Designing a minibinder against SsrA-binding protein

The target is SsrA-binding protein from Bacteria candidate phyla.

Target sequence: MGEFVIATNKRAYHDYELLAQYEAGIVLTGNEIKAVRAKKVNLQGSFARVRYTRDVGEPELVVFNLHIGAGEIPTRTRKLLLHRGEIQKLIGKLQEKRLTLIPVRLYLKRGRAKLELGLGRGRKQYEKRERLKQKHRKRDLERELRAS

Starting binder sequence: DEEEEEKEEKKILLKILAELLLLALDAQDEGDEKKMKKYLKEIVKELKKKYGDDKEKQYKMFYKLYQIFLNVGYMTNFDVEEIYIFVYEEIER

All structures and binding outcomes here are computed predictions, and none has been measured.

Q: Trial 1 is I68L/E81K. Binder Ile68 grazes the target's last helix, while Glu81 contacts target Phe47 and Thr100 and forms a salt bridge with Arg49. Is predicted binding compromised?

A: No, it roughly matches the start, which stays the best design so far. Leu68 packs on target Leu145, and Lys81 keeps Phe47 and Thr100 but loses Arg49. The salt bridge may be dispensable, or its loss offset.

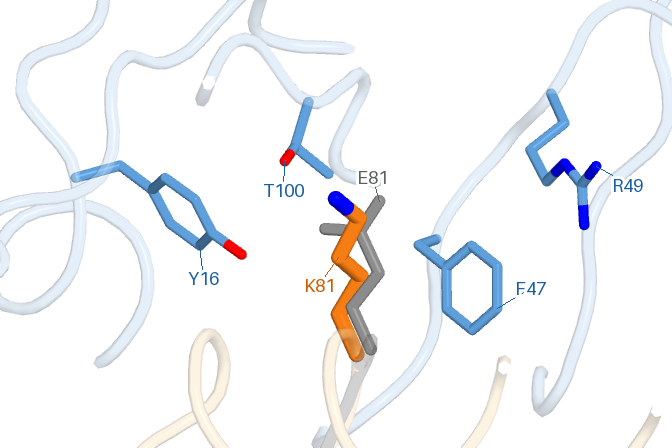
E81K beside target Phe47, Arg49 and Thr100, with the old side chain gray, the new one orange and target residues blue. Throughout, dashed lines are the polar contacts of just the one model drawn; the text goes by what most predictions agree on, which may be fewer bonds.

Q: Trial 2 is Y63F/K64E/E81V. Binder Tyr63 hydrogen-bonds to target Asn42 and packs on His67 and Thr75, Lys64 touches Ser148, and Glu81 pairs with Arg49. Does the modelled association weaken or strengthen?

A: It does neither, and nothing is kept. Phe63 retains the packing, Glu64 loses contact, and Val81 touches only target Phe47. Again the salt bridge looks optional.

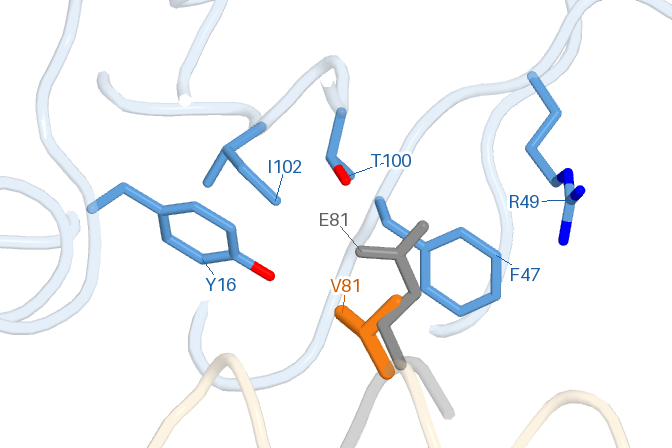
E81V beside target Phe47, Arg49 and Thr100.

Q: Trial 3 is Q28L, at a position in the binder's first helix with no steady target contact. Should it bind better or worse than the best design so far?

A: Better, by prediction, and it is kept. Leu28 makes no steady contact either, so the contacts do not explain the gain. Leucine may stabilize the helix.

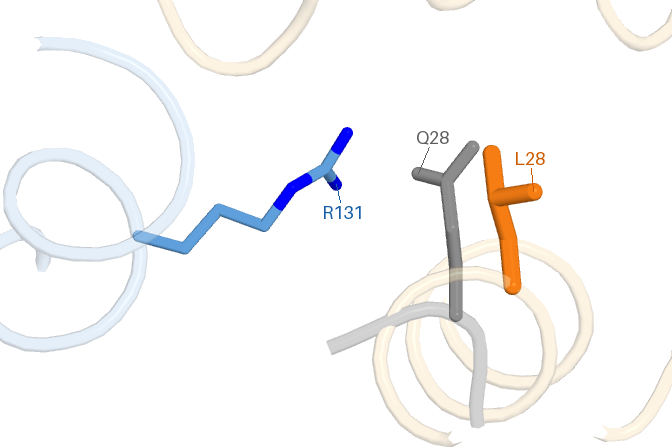
Q28L with target Arg131.

Q: Trial 4 is F78T/I85L, in the binder's fourth helix. Phe78 packs on target Tyr16, Gly122 and Glu127, and Ile85 on Phe47, Arg49 and Phe64. Keep, cut or indifferent?

A: Keep both; predicted binding improves greatly. Thr78 packs on target Asp15 and Tyr16 and hydrogen-bonds to Glu127, while Leu85 stays on both phenylalanines. Binder Asn77 gains hydrogen bonds to target Asn9 and Asp15. A smaller residue at 78 may seat the helix better, though neither replacement is tested alone.

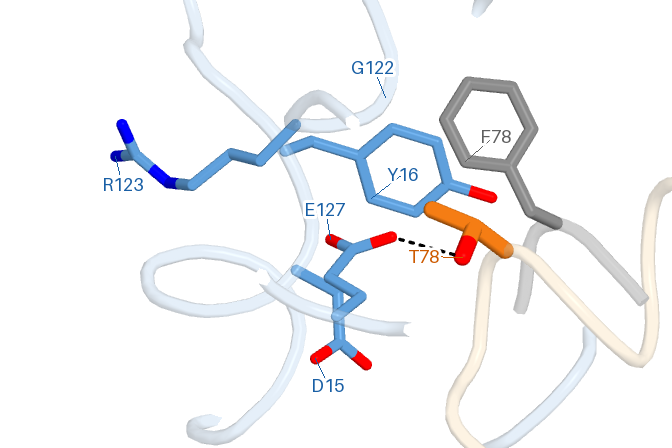
F78T among target Asp15, Tyr16 and Glu127.

Q: Trial 5 is T76S/N77K/T78P. Binder Thr76, Asn77 and Thr78 all touch target Asp15, and the last two also reach Tyr16. Is predicted binding increased, decreased or unchanged?

A: Sharply decreased, so the variant is dropped. No reliable bound arrangement emerges, leaving the new contacts unknown. Changing this whole stretch may disrupt an anchor, with proline removing a hydroxyl and constraining the backbone.

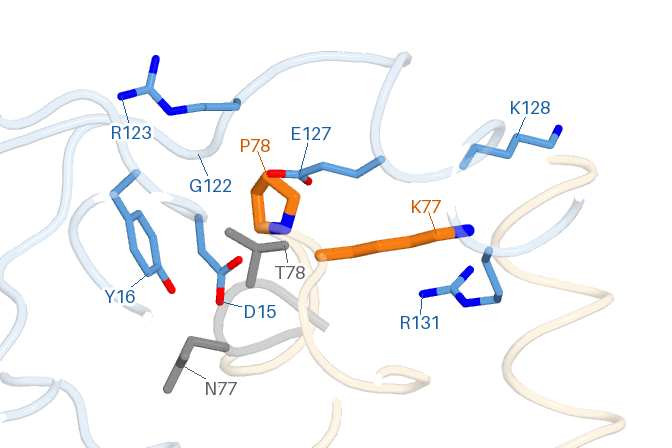
N77K/T78P laid onto the earlier design's pose, near target Asp15, Tyr16 and Glu127.

Q: Trial 6 is K11N/G73Y/M75L. Binder Lys11 brushes the target's C-terminal end, loop residue Gly73 lies near Gln134 and Arg137, and the Met75 backbone hydrogen-bonds to Arg11. Is predicted binding up, down or flat?

A: Down, and the variant is discarded. Asn11 grazes target Leu145, Tyr73 packs on Arg11, and Leu75 keeps the backbone bond. Binder Asn77 loses hydrogen bonds to target Asn9 and Asp15, suggesting that replacing the flexible glycine may shift the loop.

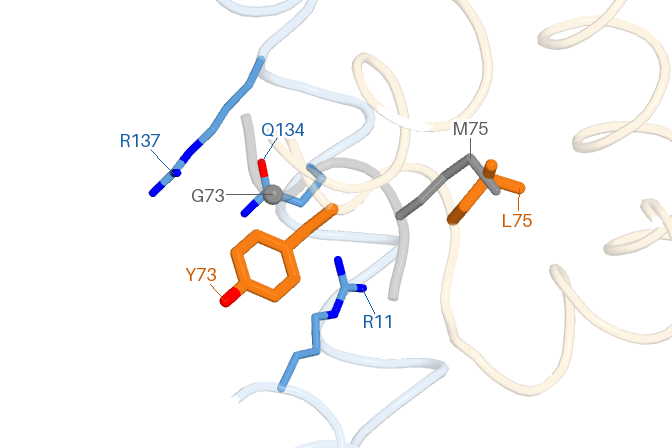
G73Y/M75L near target Arg11, Gln134 and Arg137.

Q: Trial 7 is E56K/N77L. Binder Glu56 sits against the like-charged target Glu72, and Asn77 hydrogen-bonds to Asn9, Asp15, Tyr16 and Gly45. Does modelled binding suffer?

A: No, it improves, and both are kept. Lys56 packs on target Glu72, presumably easing repulsion. Leu77 keeps a backbone bond to Asp15 and nestles among Arg11, Ala12, Asp15, Tyr16 and Gln44. Nonpolar packing apparently can replace the polar side-chain bonds, although the two effects cannot be separated.

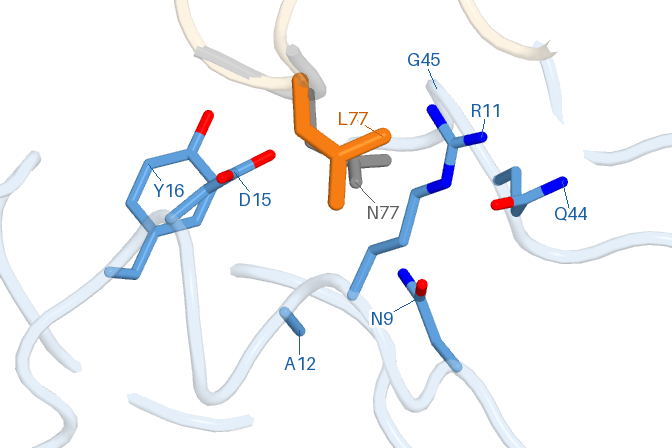
N77L among target Arg11, Ala12, Asp15, Tyr16 and Gln44.

Q: Trial 8 is N71I. Binder Asn71 now only skims target Arg11 and Gln44. Is the predicted association weaker or stronger?

A: Neither, so Asn71 stays. Ile71 merely brushes target Arg11, probably burying too little surface to matter.

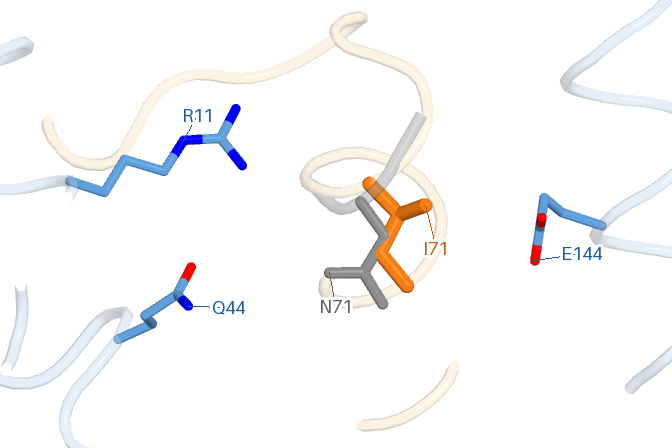
N71I near target Arg11 and Gln44.

Q: Trial 9 is L14D/L25R/Y84W. Binder Leu14 packs on target Leu145, Leu25 on Arg129, and Tyr84 on Phe47, Phe64 and Asn65. Is it expected to bind better or worse?

A: Far worse, and it is set aside. Asp14 nearly loses target Leu145, Arg25 approaches the like-charged Arg131, and Trp84 loses Phe64. Lost hydrophobic packing, repulsion and excess bulk could each contribute.

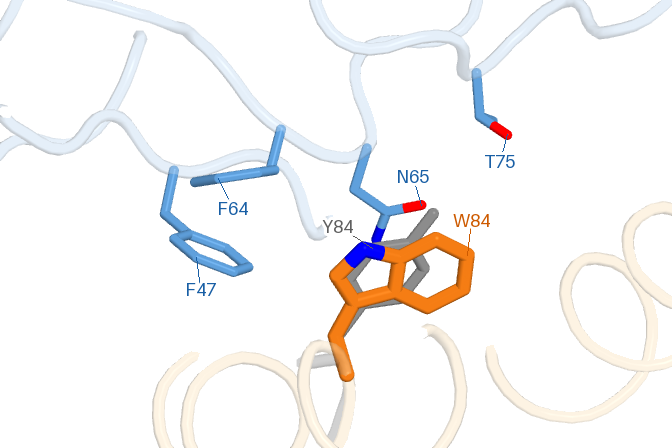
Y84W beside target Phe47, Phe64 and Asn65.

Q: Trial 10 is K64L/G73E/Y84F. Binder Lys64 hydrogen-bonds to the target's Ser148 backbone, the Gly73 backbone bonds to Arg137, and Tyr84 rests on Phe47, Phe64 and Asn65. Keep, cut or indifferent?

A: Cut; predicted binding is much worse. Leu64 loses contact, Glu73 forms a salt bridge with target Arg137, and Phe84 keeps the same partners. Since position 64 lost contact in trial 2 without an overall drop, losing the glycine or the tyrosine hydroxyl seems the likelier cause.

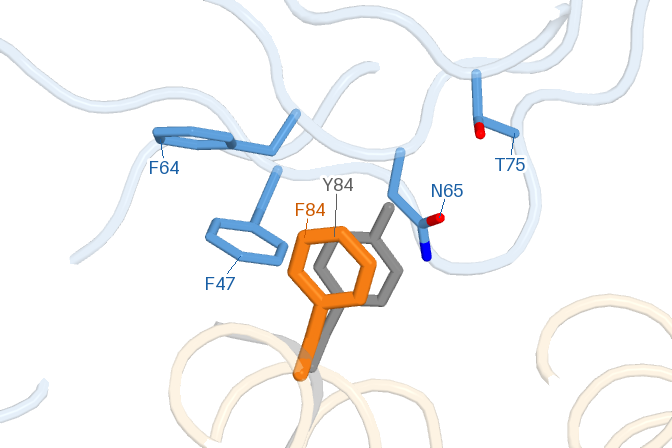
Y84F beside target Phe47, Phe64 and Asn65.

Q: Trial 11 is L77R/T78V/Y84T. Binder Leu77 and Thr78 pack around target Asp15 and Tyr16, while Tyr84 covers Phe47 and Phe64. Does computed binding increase, decrease or hold?

A: It decreases greatly, and nothing carries forward. Arg77 retains only target Tyr16, Val78 has no steady contact, and Thr84 hydrogen-bonds to Asn65 but leaves both phenylalanines. The new polar bonds probably cannot repay so much lost packing.

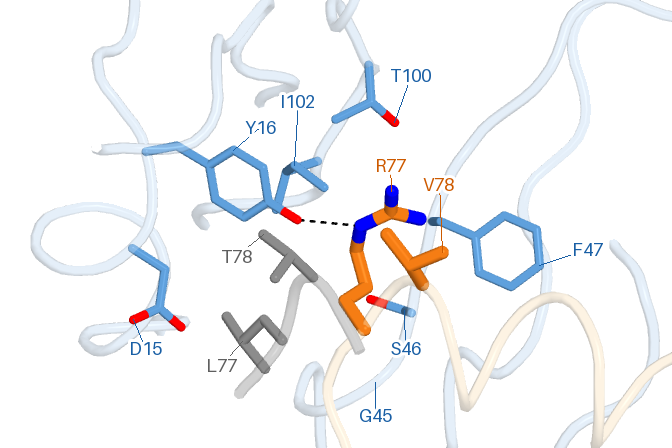
L77R/T78V near target Asp15, Tyr16 and Phe47.

Q: Trial 12 is K15R, where binder Lys15 has no steady target contact. Is predicted binding up, down or flat?

A: Flat, so Lys15 remains. Arg15 only grazes target Glu142, Leu145 and Arg146, apparently too lightly to help.

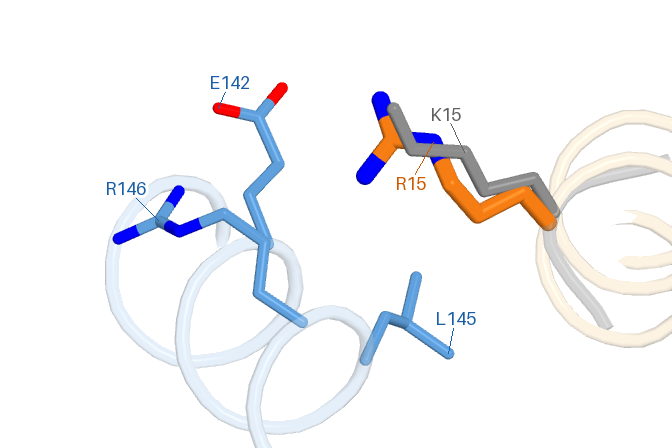
K15R near target Glu142, Leu145 and Arg146.

Q: Trial 13 is K41E/Y66L/Y74L. Binder Lys41 has no steady target contact, Tyr66 hydrogen-bonds to target Asn65, and Tyr74 packs on Leu132, Lys133, Arg137 and Lys138. Is predicted binding compromised?

A: No, it improves, and all three are kept. Glu41 stays off the target, Leu66 brushes target Asn65, and Leu74 packs on Arg137 and Leu141. Binder Leu70 and Asn71 regain target Gln44. Leucine at 74 may fit this helix face better, but its share is uncertain.

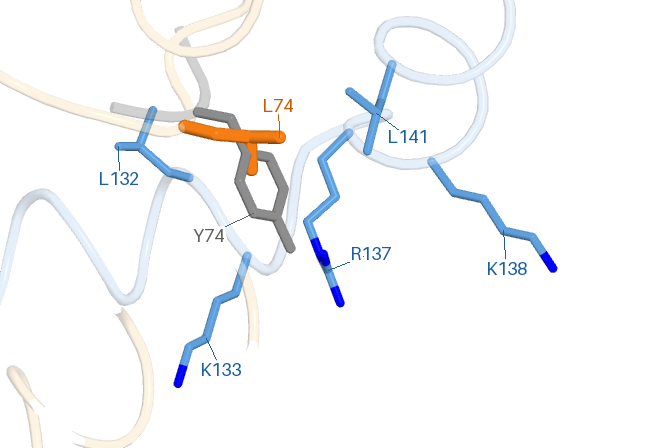
Y74L beside target Leu132, Arg137 and Leu141.

Q: Trial 14 is L20Y/L22I. Binder Leu20 makes no steady target contact, and Leu22 just reaches target Leu141. Does the modelled association weaken or strengthen?

A: It stays about level, and neither is adopted. Tyr20 remains out of contact, and Ile22 packs on target Leu132, plausibly an even hydrophobic trade.

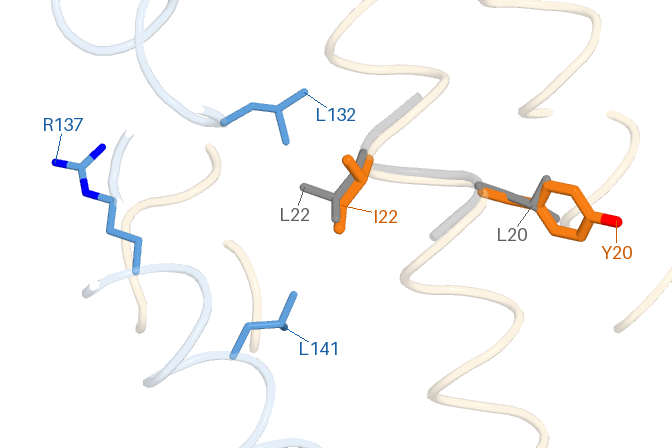
L20Y/L22I with target Leu132 and Leu141.

Q: Trial 15 is K15R/E81P/E90R. Binder Lys15 now skims target Leu145, Glu81 contacts Tyr16, Phe47, Arg49 and Thr100, and Glu90 has no steady partner. Is it predicted to bind better or worse?

A: Better, and all three carry forward. Arg15 forms a salt bridge with target Glu142 and packs on Leu145, Pro81 touches only Phe47, and Arg90 stays unengaged. Binder Val80 also gains Phe47. K15R alone was neutral earlier, so the gain may depend on the other replacements or the changed background.

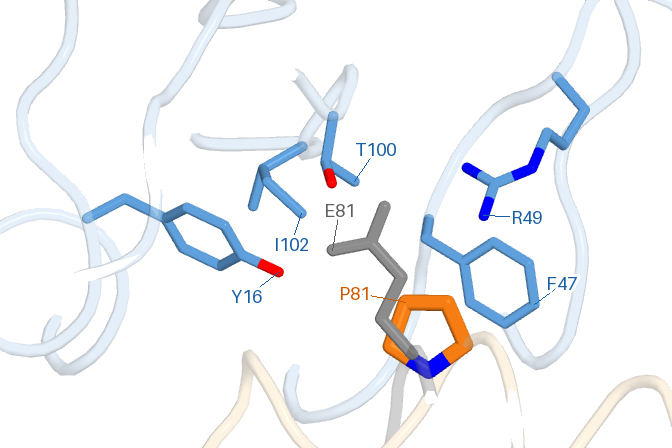
E81P beside target Tyr16, Phe47 and Arg49.

Q: Trial 16 is L66A, where binder Leu66 lightly touches target Asn65. Keep, cut or indifferent?

A: Cut; predicted binding worsens. Ala66 has no steady contact, and binder Tyr59 and Tyr88 lose target Ile73 and Phe64, respectively. A large side chain here, whether tyrosine or leucine, may brace its neighbours.

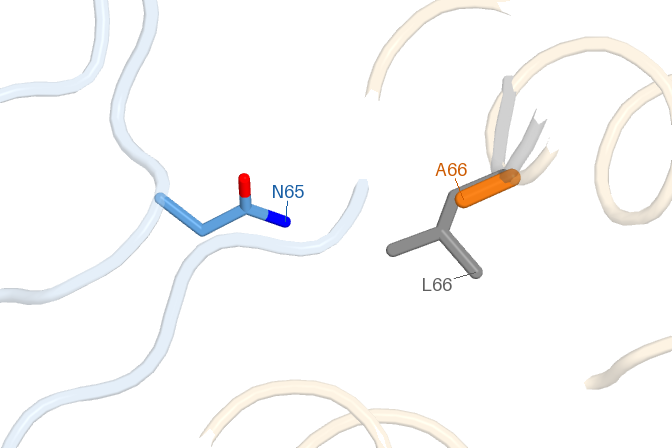
L66A beside target Asn65.

The best design overall comes from trial 15 and is predicted to bind far better than the start. It carries K15R/Q28L/K41E/E56K/Y66L/Y74L/N77L/F78T/E81P/I85L/E90R.

Final binder sequence: DEEEEEKEEKKILLRILAELLLLALDALDEGDEKKMKKYLEEIVKELKKKYGDDKKKQYKMFYKLLQIFLNVGLMTLTDVPEIYLFVYERIER

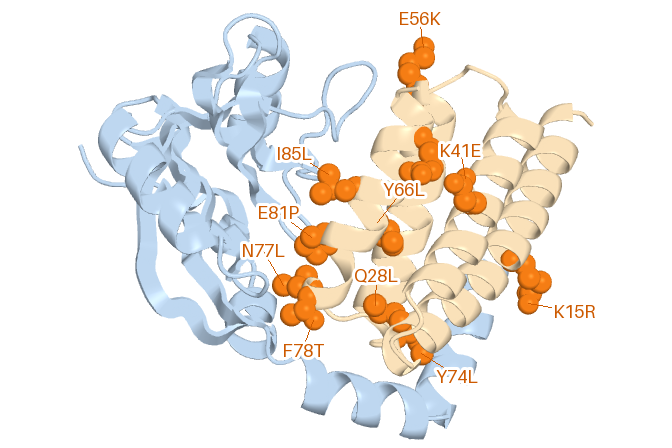
The final complex, with the target pale blue, the binder pale orange and side chains that differ from the start as orange spheres.

The predictions favor Leu77 and a small Thr78 on the binder against target Asp15 and Tyr16, with Tyr84, Leu85 and Tyr88 covering the target's Phe47 and Phe64 patch. They favor nonpolar residues at binder positions 14, 18, 22, 69 and 74 along target Leu141 and Leu145, and positive charges at 15 and 56 facing target Glu142 and Glu72. Binder position 81 keeps touching target Phe47 but needs no salt bridge.

The predictions argue against shrinking binder position 66 to alanine. Less certainly, since these replacements came in groups, they disfavor replacing Gly73 or Tyr84, putting a long positive side chain at 77, and introducing charge at 14 or 25.